Improving a nanobody against a Nocardia nucleoid-associated protein

The target is a YbaB/EbfC family nucleoid-associated protein from Nocardia, or possibly one domain of it: MPTRVIRLSRRNFDRGTTLSRANGPDEIQRINEQLAGIRGSARAQDGSVSIVADVGGRIKDLWIADWAVEQHGTQRLAEIIIDKHRTALAAAHDEALRVFDAPEGSRAPQL

The starting binder is a nanobody (VHH) of 123 residues: QVQLVESGGGLVQAGGSLRLSCAASGALSSLDLVTWFRQAPGKEREFVAAVEISSGSTTYLPSVKGRFTISRDNAKNTVYLQMSSLKPEDTAVYYCGGPSYKNRLSASPNYYWGQGTQVTVSS

Backbone model:
């Protein structure tokens, strides 16, 4: 199966007019930079936890309400955080698919 | 700033009902979630119920599930807590509050709180 080269839009990473024979390493670098910027988020339904992750699963931000430990206990709160991290990661992956599968005529940069 | 004002508290016999209101000073849609908490004398603040404003999804403290119903009225910018089958242990000051997020990728909310309304359930 041939590897598909995904072209990045100029809106978020264009650092000038490239003269254009820049497939290969420059395009791969642009793809990697765009992937590194993609985020997904998730929030517990009761407002106790909010989390942001990147496509690699790194936690970029985590917010825990000051009442959450008392309400849930430490064990249940840990389970909520783990579940919302999984959900945020899935959201990041869905965003990556949306960005890289956008139709040709609408290939504007996405953040 | 959004302000939240609770009303509807009072004294009620065990087994009775009350409906609390949480009125927002601005559009309810500017909040992501409206939450009811309660605090009894000498106790920590306790989550009671929440409603997600955009979806209508609800969450309840297990001990009130089936007795309390949270709802929203977007036209009146108001969230309600219908309390039924009230017990003396439901006696508390009830507060409404809620997080508001700058965007879908913000983890930290601005959090809004009301002043509280007293609910007293006598035996």
């Amino acid at each position: 199966m041939p590897t598909r080269v995904i072209r990045l839009s100029r809106r978020n990473f264009d650092r000038g007019t490239t003269l254009s024979r820049a497939n290969g390493p420059d395009e791969i670098q642009r793809i990697n930079e765009q992937l590194a910027g993609i985020r997904g988020s998730a929030r517990a339904q009761d407002g106790s936890v909010s989390i942001v992750a990147d496509v690699g699963g790194r936690i970029k931000d985590l917010w825990i309400a000051d009442w959450a430990v008392e309400q849930h206990g430490t064990q249940r709160l840990a389970e909520i955080i783990i579940d919302k991290h999984r959900t945020a990661l899935a959201a990041a992956h869905d965003e990556a698919l949306r960005v890289f599968d956008a139709p040709e005529g609408s290939r504007a940069p996405q953040l | 700033q959004v302000q939240l004002v609770e009303s509807g508290g009072g004294l009620v016999q065990a087994g009775g009902s009350l409906r609390l209101s949480c009125a927002a000073s601005g559009a309810l849609s500017s909040l992501d979630l409206v939450t009811w908490f309660r605090q009894a004398p000498g106790k920590e603040r306790e989550f009671v119920a929440a409603v997600e404003i955009s979806s209508g999804s609800t969450t309840y403290l297990p001990s009130v599930k089936g007795r309390f119903t949270i709802s929203r009225d977007n036209a009146k910018n108001t969230v309600y807590l219908q309390m039924s089958s009230l017990k003396p242990e439901d006696t508390a000051v009830y507060y409404c509050g809620g997080p508001s997020y700058k965007n879908r990728l913000s983890a930290s909310p601005n959090y809004y709180w009301g002043q509280g309304t007293q609910v007293t359930v006598s035996s």

The site centres on target strands carrying Gly40, Ser41, Arg43, Ser50, Val52 and Asp61 to Trp63. It also takes in the target's Arg39, its loop from Ala44 to Gly47, and its helical residues Trp67, Glu70 and Gln71. At the start, the binder's CDR3 lies against the strands, CDR1 and CDR2 meet the loop, and the framework meets the helix. Numbering is sequential along each chain and follows no antibody scheme.

Every structure and every effect on binding described here is computed, not measured. Each variant is built on and compared with the best design so far, called the template.

Variant 1 combines A50S with S106A and is predicted to be neutral. In CDR2, the new serine forms a hydrogen bond to the backbone of target Gln45, while framework Phe47 loses its packing against target Trp67. Binder position 106 bonds to target Arg43 through its main chain, which alanine does just as serine did. The starting design remains the template.

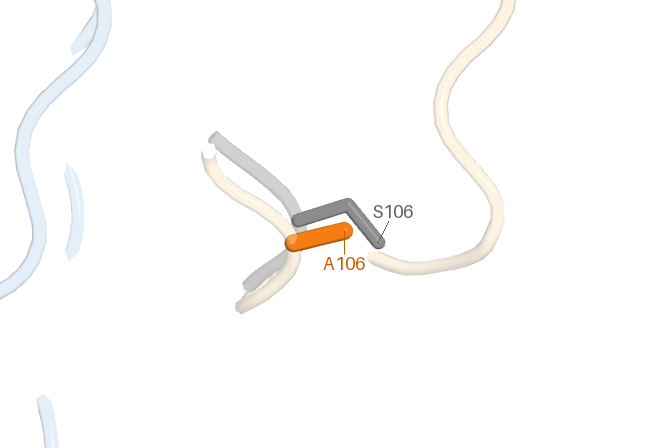
S106A is shown with no target residue near enough to draw; in the close-ups, old side chains are gray, new ones orange and target residues blue. In every panel, a dashed line is a polar contact in that particular model; the discussion ignores those that don't recur across predictions.

Variant 2 carries K102R, L105R, S108G and Y111T, and it ranks far lower. In the template, binder Leu105 rests against target Arg39 and Gly40, and binder Tyr111 against target Trp63. The variant cannot be placed reliably on the target. An arginine beside target Arg39 may be repelled, and threonine offers the tryptophan much less surface than tyrosine, but no single replacement can be blamed.

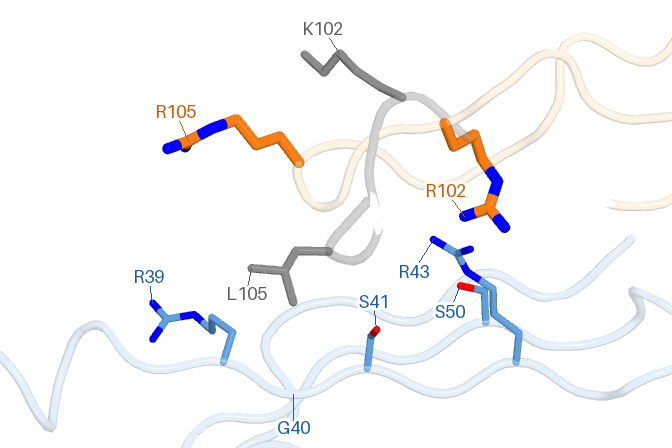
L105R and K102R are laid onto the template's pose, near target Arg39, Gly40, Ser41 and Arg43.

Variant 3, A107F, is predicted to weaken binding. Binder Ala107 sits against target Ser50 and Asp61, with a main-chain hydrogen bond to that serine. Phenylalanine keeps the aspartate contact and reaches target Trp63, but gives up the serine, and the salt bridge from framework Arg45 to target Asp66 also goes. The ring is probably too bulky to let the CDR3 backbone stay close to the strands.

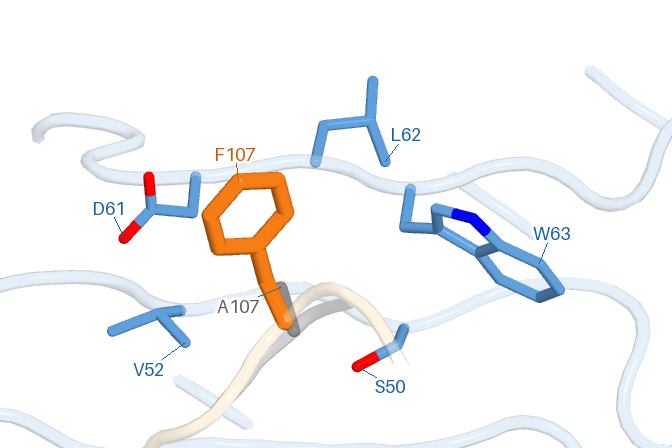
A107F is shown with target Ser50, Val52, Asp61, Leu62 and Trp63.

Variant 4 pairs N103T with R104L and is predicted to be deleterious. Both CDR3 positions keep their main-chain hydrogen bonds, as expected of bonds that need no particular side chain. What disappears is the salt bridge from binder Arg104 to target Glu95. The cost could lie there, in putting a hydrophobic leucine in polar surroundings, or in the threonine.

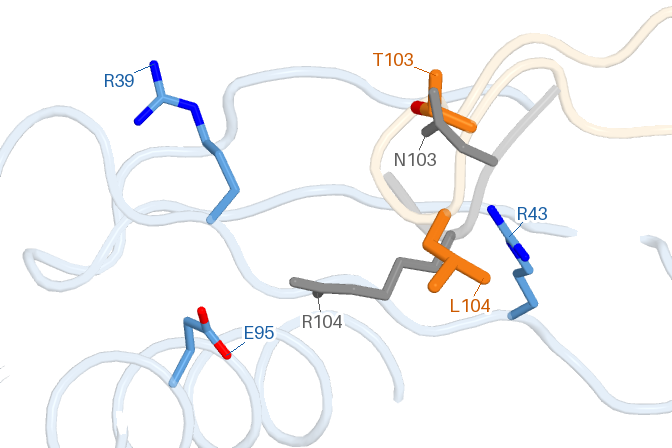
R104L and N103T appear beside target Arg39, Arg43 and Glu95.

Variant 5, Y101W, ranks about level with the template. The binder's tyrosine lies against target Arg43, and the larger indole extends to target Ser50 and Trp63, forming a hydrogen bond to the serine. However, binder Asn103 and Arg104 lose main-chain bonds to target Arg43 and Ser41, respectively. Gains and losses seem to cancel, and the replacement is not kept.

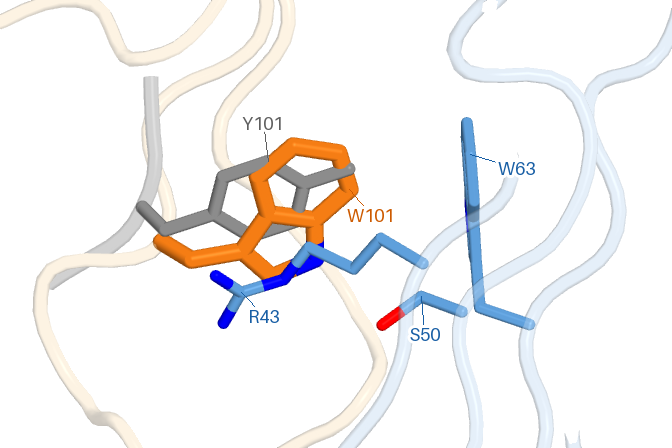
Y101W is shown among target Arg43, Ser50 and Trp63.

Variant 6 introduces L33R, Y101E, R104N and S108I, which together are predicted to impair binding severely. No dependable complex emerges, so only the old contacts can guide us. Charged side chains replace binder Leu33, which packed against target Asp46, and binder Tyr101, which packed against target Arg43. Each new charge complements its neighbour on paper, but that is evidently not enough in this combination.

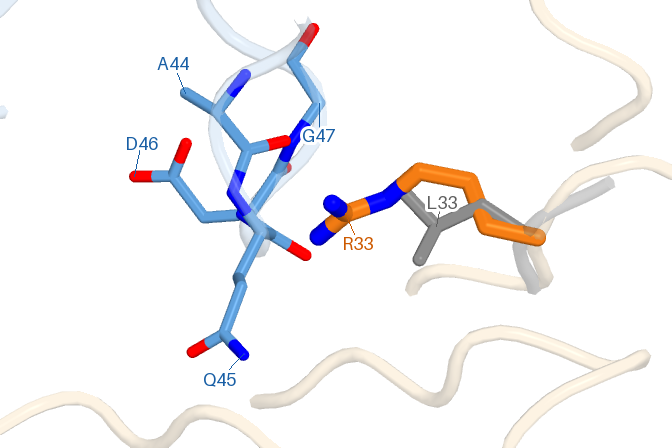
L33R is laid onto the template's pose beside target Ala44, Gln45, Asp46 and Gly47.

Variant 7, with R104K and P109L, is predicted to bind much more weakly. Its position on the target is uncertain. Lysine preserves the charge that paired with target Glu95, so suspicion falls more on the loss of binder Pro109. That proline lies against target Trp63, and its ring may also hold CDR3 in shape, although the pair does not isolate its effect.

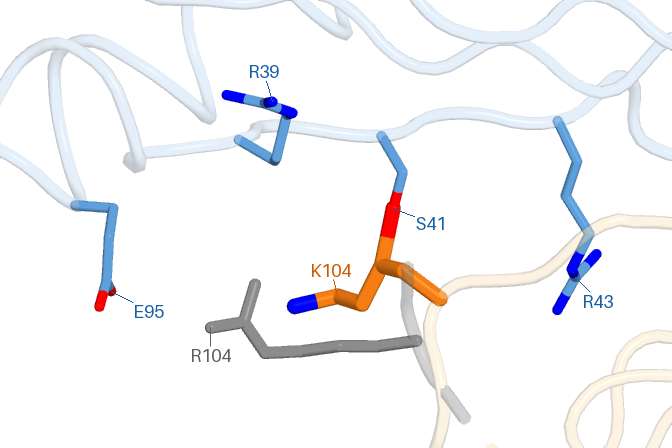
R104K is shown with target Arg39, Ser41, Arg43 and Glu95.

Variant 8 joins A107F to P109G and ranks far lower. Again there is no trustworthy model of the complex. A107F alone carries a smaller penalty, which suggests that replacing the proline adds to the damage. Glycine has no side chain to lay against target Trp63 and would make the loop more flexible.

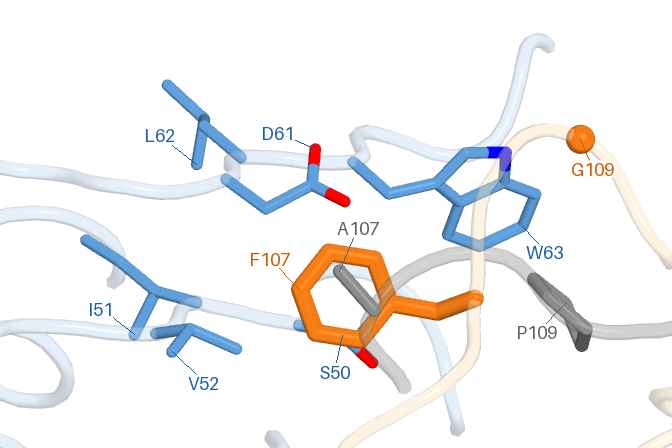
A107F and P109G appear with target Ser50 to Val52 and Asp61 to Trp63.

Variant 9, R104H, leaves predicted binding essentially unchanged. Histidine keeps the main-chain hydrogen bonds to target Ser41 and Arg43 but loses the salt bridge to target Glu95. The bridge therefore looks dispensable, and its loss alone is unlikely to explain variant 4. The template keeps its arginine.

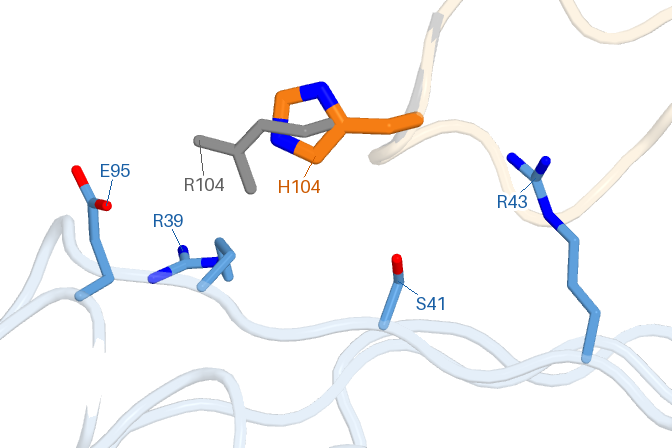
R104H is drawn near target Arg39, Ser41, Arg43 and Glu95.

Variant 10, L105T, is predicted to impair binding. Leucine covers target Arg39 and Gly40, whereas the shorter threonine only grazes target Arg39 and Val52. Next door, binder Asn103 and Arg104 lose their main-chain bonds to the strand. Threonine branches close to the backbone, and this shape may disturb the alignment of the whole segment.

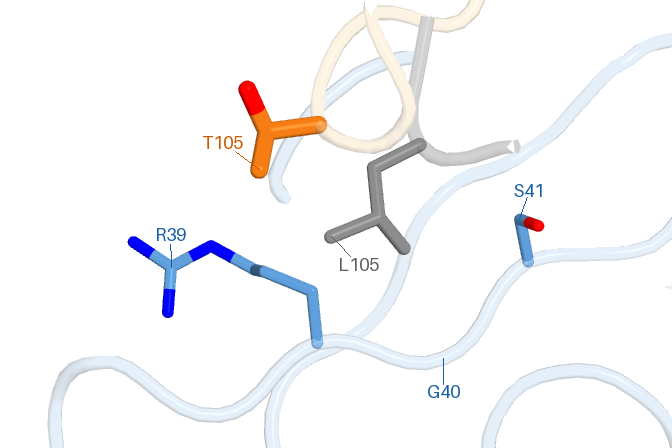
L105T is shown against target Arg39, Gly40 and Ser41.

Variant 11, S108R, is predicted to strengthen binding. The CDR3 serine hardly reaches target Trp63. Arginine packs against both that tryptophan and target Asp61, and forms a salt bridge with the aspartate. A long side chain with a positive tip seems well suited to an aromatic ring with an acid beside it. This variant becomes the template.

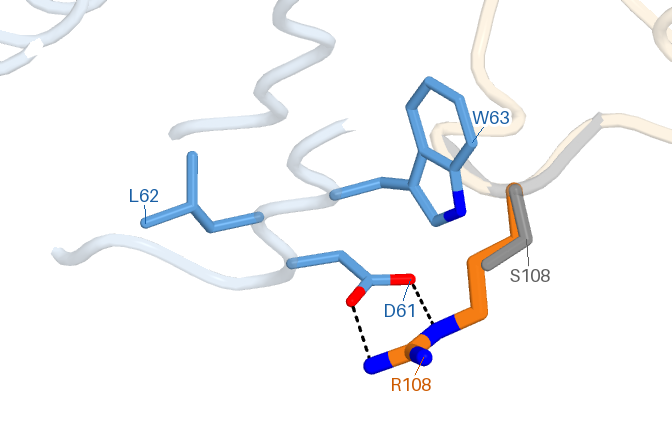
S108R appears with target Asp61, Leu62 and Trp63.

Variant 12 makes the replacements S100R, Y101W, L105N and R108S, and the set is predicted to be neutral. Reverting binder position 108 removes the salt bridge to target Asp61, and the asparagine touches target Arg39 but no longer Gly40. In return, the tryptophan bonds to target Ser50, and binder Ser106 and Ala107 bond to target Asp61, which may compensate. Binder Arg100 finds no lasting partner. The template stays as it is.

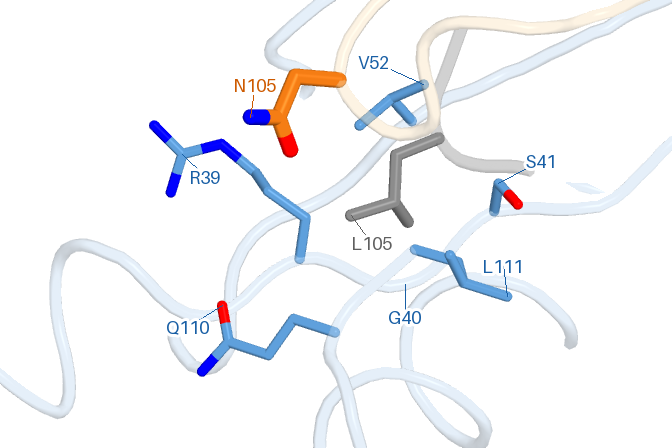
L105N is shown with target residues including Arg39, Gly40, Ser41 and Val52.

Variant 13 combines P99L with Y101W and is predicted to bind more tightly. Binder Pro99 had no steady contact, while leucine brushes target Gly47 and Trp63. The tryptophan spans target Arg43 and Ser50, and binder Tyr111 gains a hydrogen bond to target Trp67. Since Y101W alone was neutral on the starting design, the benefit may come from the leucine or from how these residues fit with binder Arg108. Both replacements enter the template.

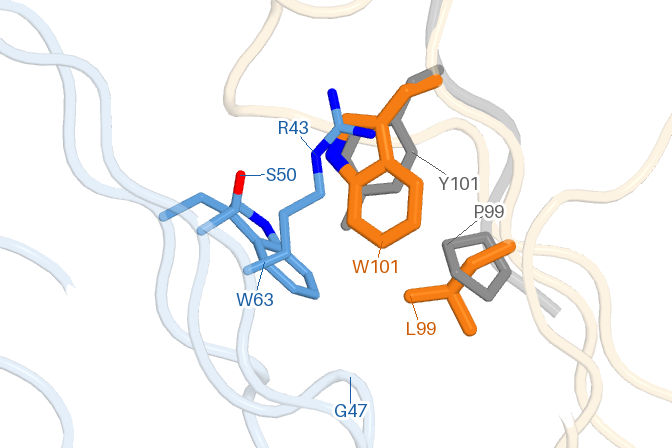
Y101W and P99L are drawn with target Arg43, Gly47, Ser50 and Trp63.

Variant 14 carries L31F, L99P, W101Y and L105N, and is predicted to be strongly deleterious. It undoes the preceding gain, and the bond from binder Tyr111 to target Trp67 goes too. The asparagine loses target Gly40, while binder Phe31 makes no steady contact. New contacts, including a salt bridge from binder Asp32 to target Arg43, do not rescue it. The contacts do not fully explain so large a drop, particularly as L105N was tolerated within variant 12.

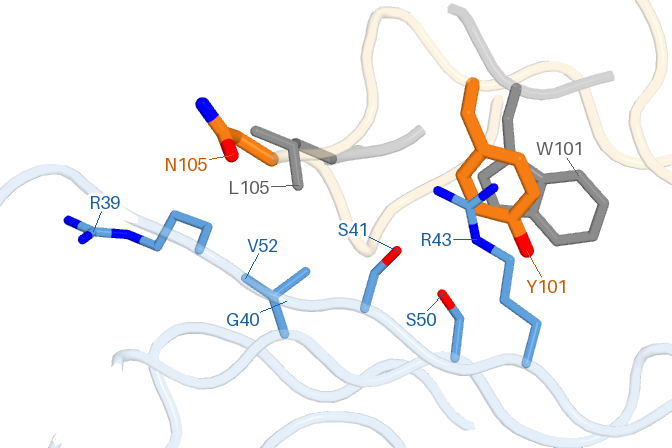
L105N and W101Y appear near target Arg39, Gly40, Arg43 and Ser50.

Variant 15 brings in L31F, L33F, S106V and Y111E, and it ranks higher. In CDR1, Leu33 only skimmed target Gln45, Asp46 and Gly47, whereas phenylalanine packs along that stretch. Binder Thr59 and Leu99 also settle against this loop, and binder Trp101 bonds to target Ser50. On the other hand, the valine loses the main-chain bond to target Arg43, and the glutamate gives up the bond to target Trp67 and most contact with target Trp63. Binder Phe31 still has no steady partner. Better coverage of the loop plausibly outweighs the losses, though no replacement is isolated here. All four pass into the template.

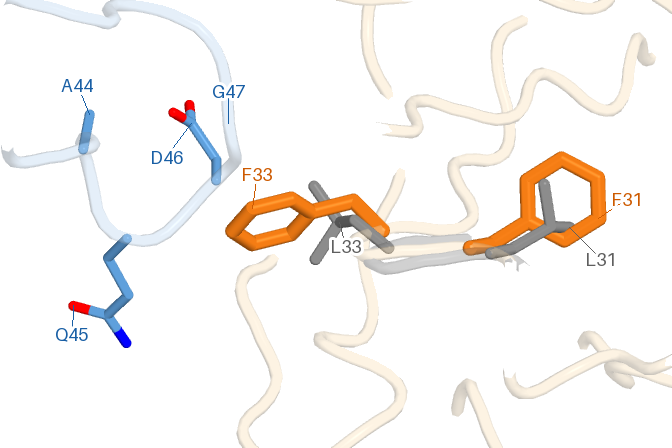
L33F and L31F are shown with target Ala44, Gln45, Asp46 and Gly47.

Variant 16, with F33L and S55D, is predicted to bind about as well as the template. The leucine packs only against target Asp46, and the new CDR2 aspartate makes no stable contact. Meanwhile binder Glu52 gains a salt bridge to target Arg43, and framework Phe47 recovers a main-chain bond to target Gln71. Either these compensate, or binder Phe33 matters less than its contacts suggest. Neither replacement is kept.

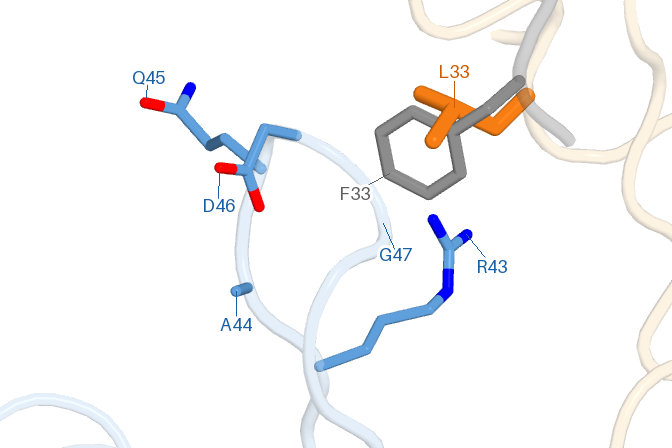
F33L is drawn beside target Arg43 to Gly47.

Variant 17 combines F33R, R104N, A107P and P109V, and is predicted to weaken binding greatly. The new contacts are unknown because no reliable arrangement is found. In the template, binder Ala107 makes main-chain hydrogen bonds to target Ser50 and Asp61, and proline, lacking an amide hydrogen, could disrupt that pairing. Removing binder Pro109 from target Trp63 and putting arginine at binder position 33 are also possible causes.

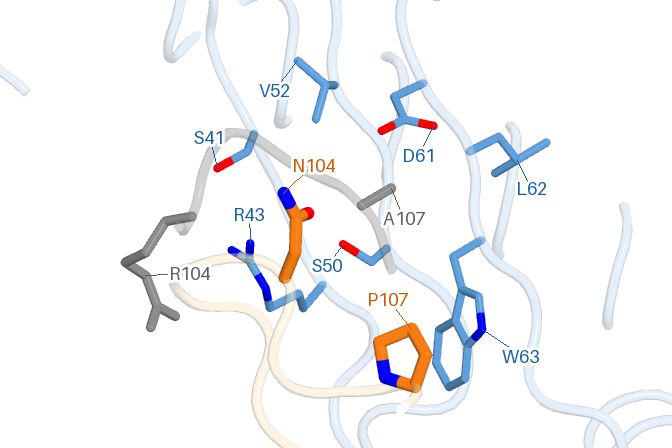
A107P and R104N are laid onto the template's pose, near target Ser41, Arg43, Ser50, Asp61 and Trp63.

Variant 18 carries F33Y, L99V, L105I and A107S, and ranks far below the template. The shorter valine loses target Gly47 and scarcely reaches target Trp63. Otherwise the interface looks preserved: isoleucine still meets target Arg39, tyrosine adds a bond to the backbone of target Ala44, and serine bonds to the backbone of target Ser50 and Asp61. The contacts do not account for the size of the loss. Burying new hydroxyl groups may contribute, since each must first give up its bonds to water.

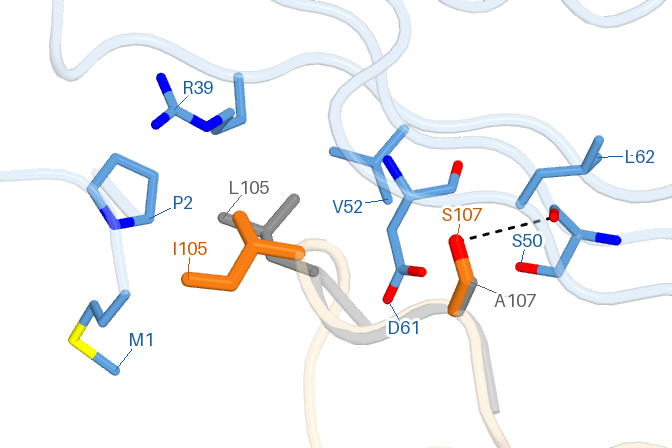
A107S and L105I appear with target residues including Arg39, Ser50, Val52, Asp61 and Leu62.

The best design overall is variant 15, which ranks far higher than the start. It carries L31F, L33F, P99L, Y101W, S106V, S108R and Y111E, and its interface is predicted with confidence.

Its sequence is: QVQLVESGGGLVQAGGSLRLSCAASGALSSFDFVTWFRQAPGKEREFVAAVEISSGSTTYLPSVKGRFTISRDNAKNTVYLQMSSLKPEDTAVYYCGGLSWKNRLVARPNEYWGQGTQVTVSS

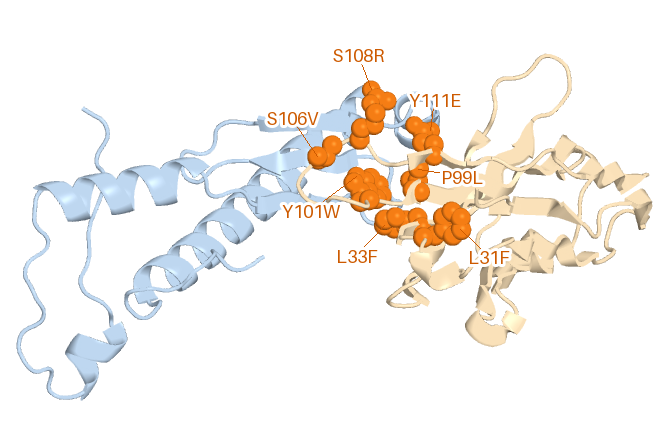
The whole final complex is shown with the target in pale blue, the binder in pale orange and the side chains that differ from the start as orange spheres.

Against this target, the predictions favor a CDR3 that lies close along the strands and surrounds target Trp63, here with binder Leu99, Trp101, Ala107, Arg108 and Pro109. They favor a small alanine at binder position 107, proline at 109, and leucine at 105 against target Arg39. Arginine at 108 is the only replacement predicted to be beneficial on its own, although in the best design it retains the packing on target Trp63 without the salt bridge. Leu99 and Trp101 in the binder are supported as a pair. Binder position 104 appears to work mainly through its backbone and accepts histidine as well as arginine.

Outside CDR3, the favored designs keep framework Phe37 and Phe47 at the target helix and put a hydrophobic residue, phenylalanine or leucine, at binder position 33 over the loop around target Asp46. The predictions argue against a bulky ring at binder position 107 and threonine at 105. On the less direct evidence of combined replacements, they also argue against replacing binder Pro109, placing arginine at 33, and assuming that several conservative changes at the interface will be harmless together.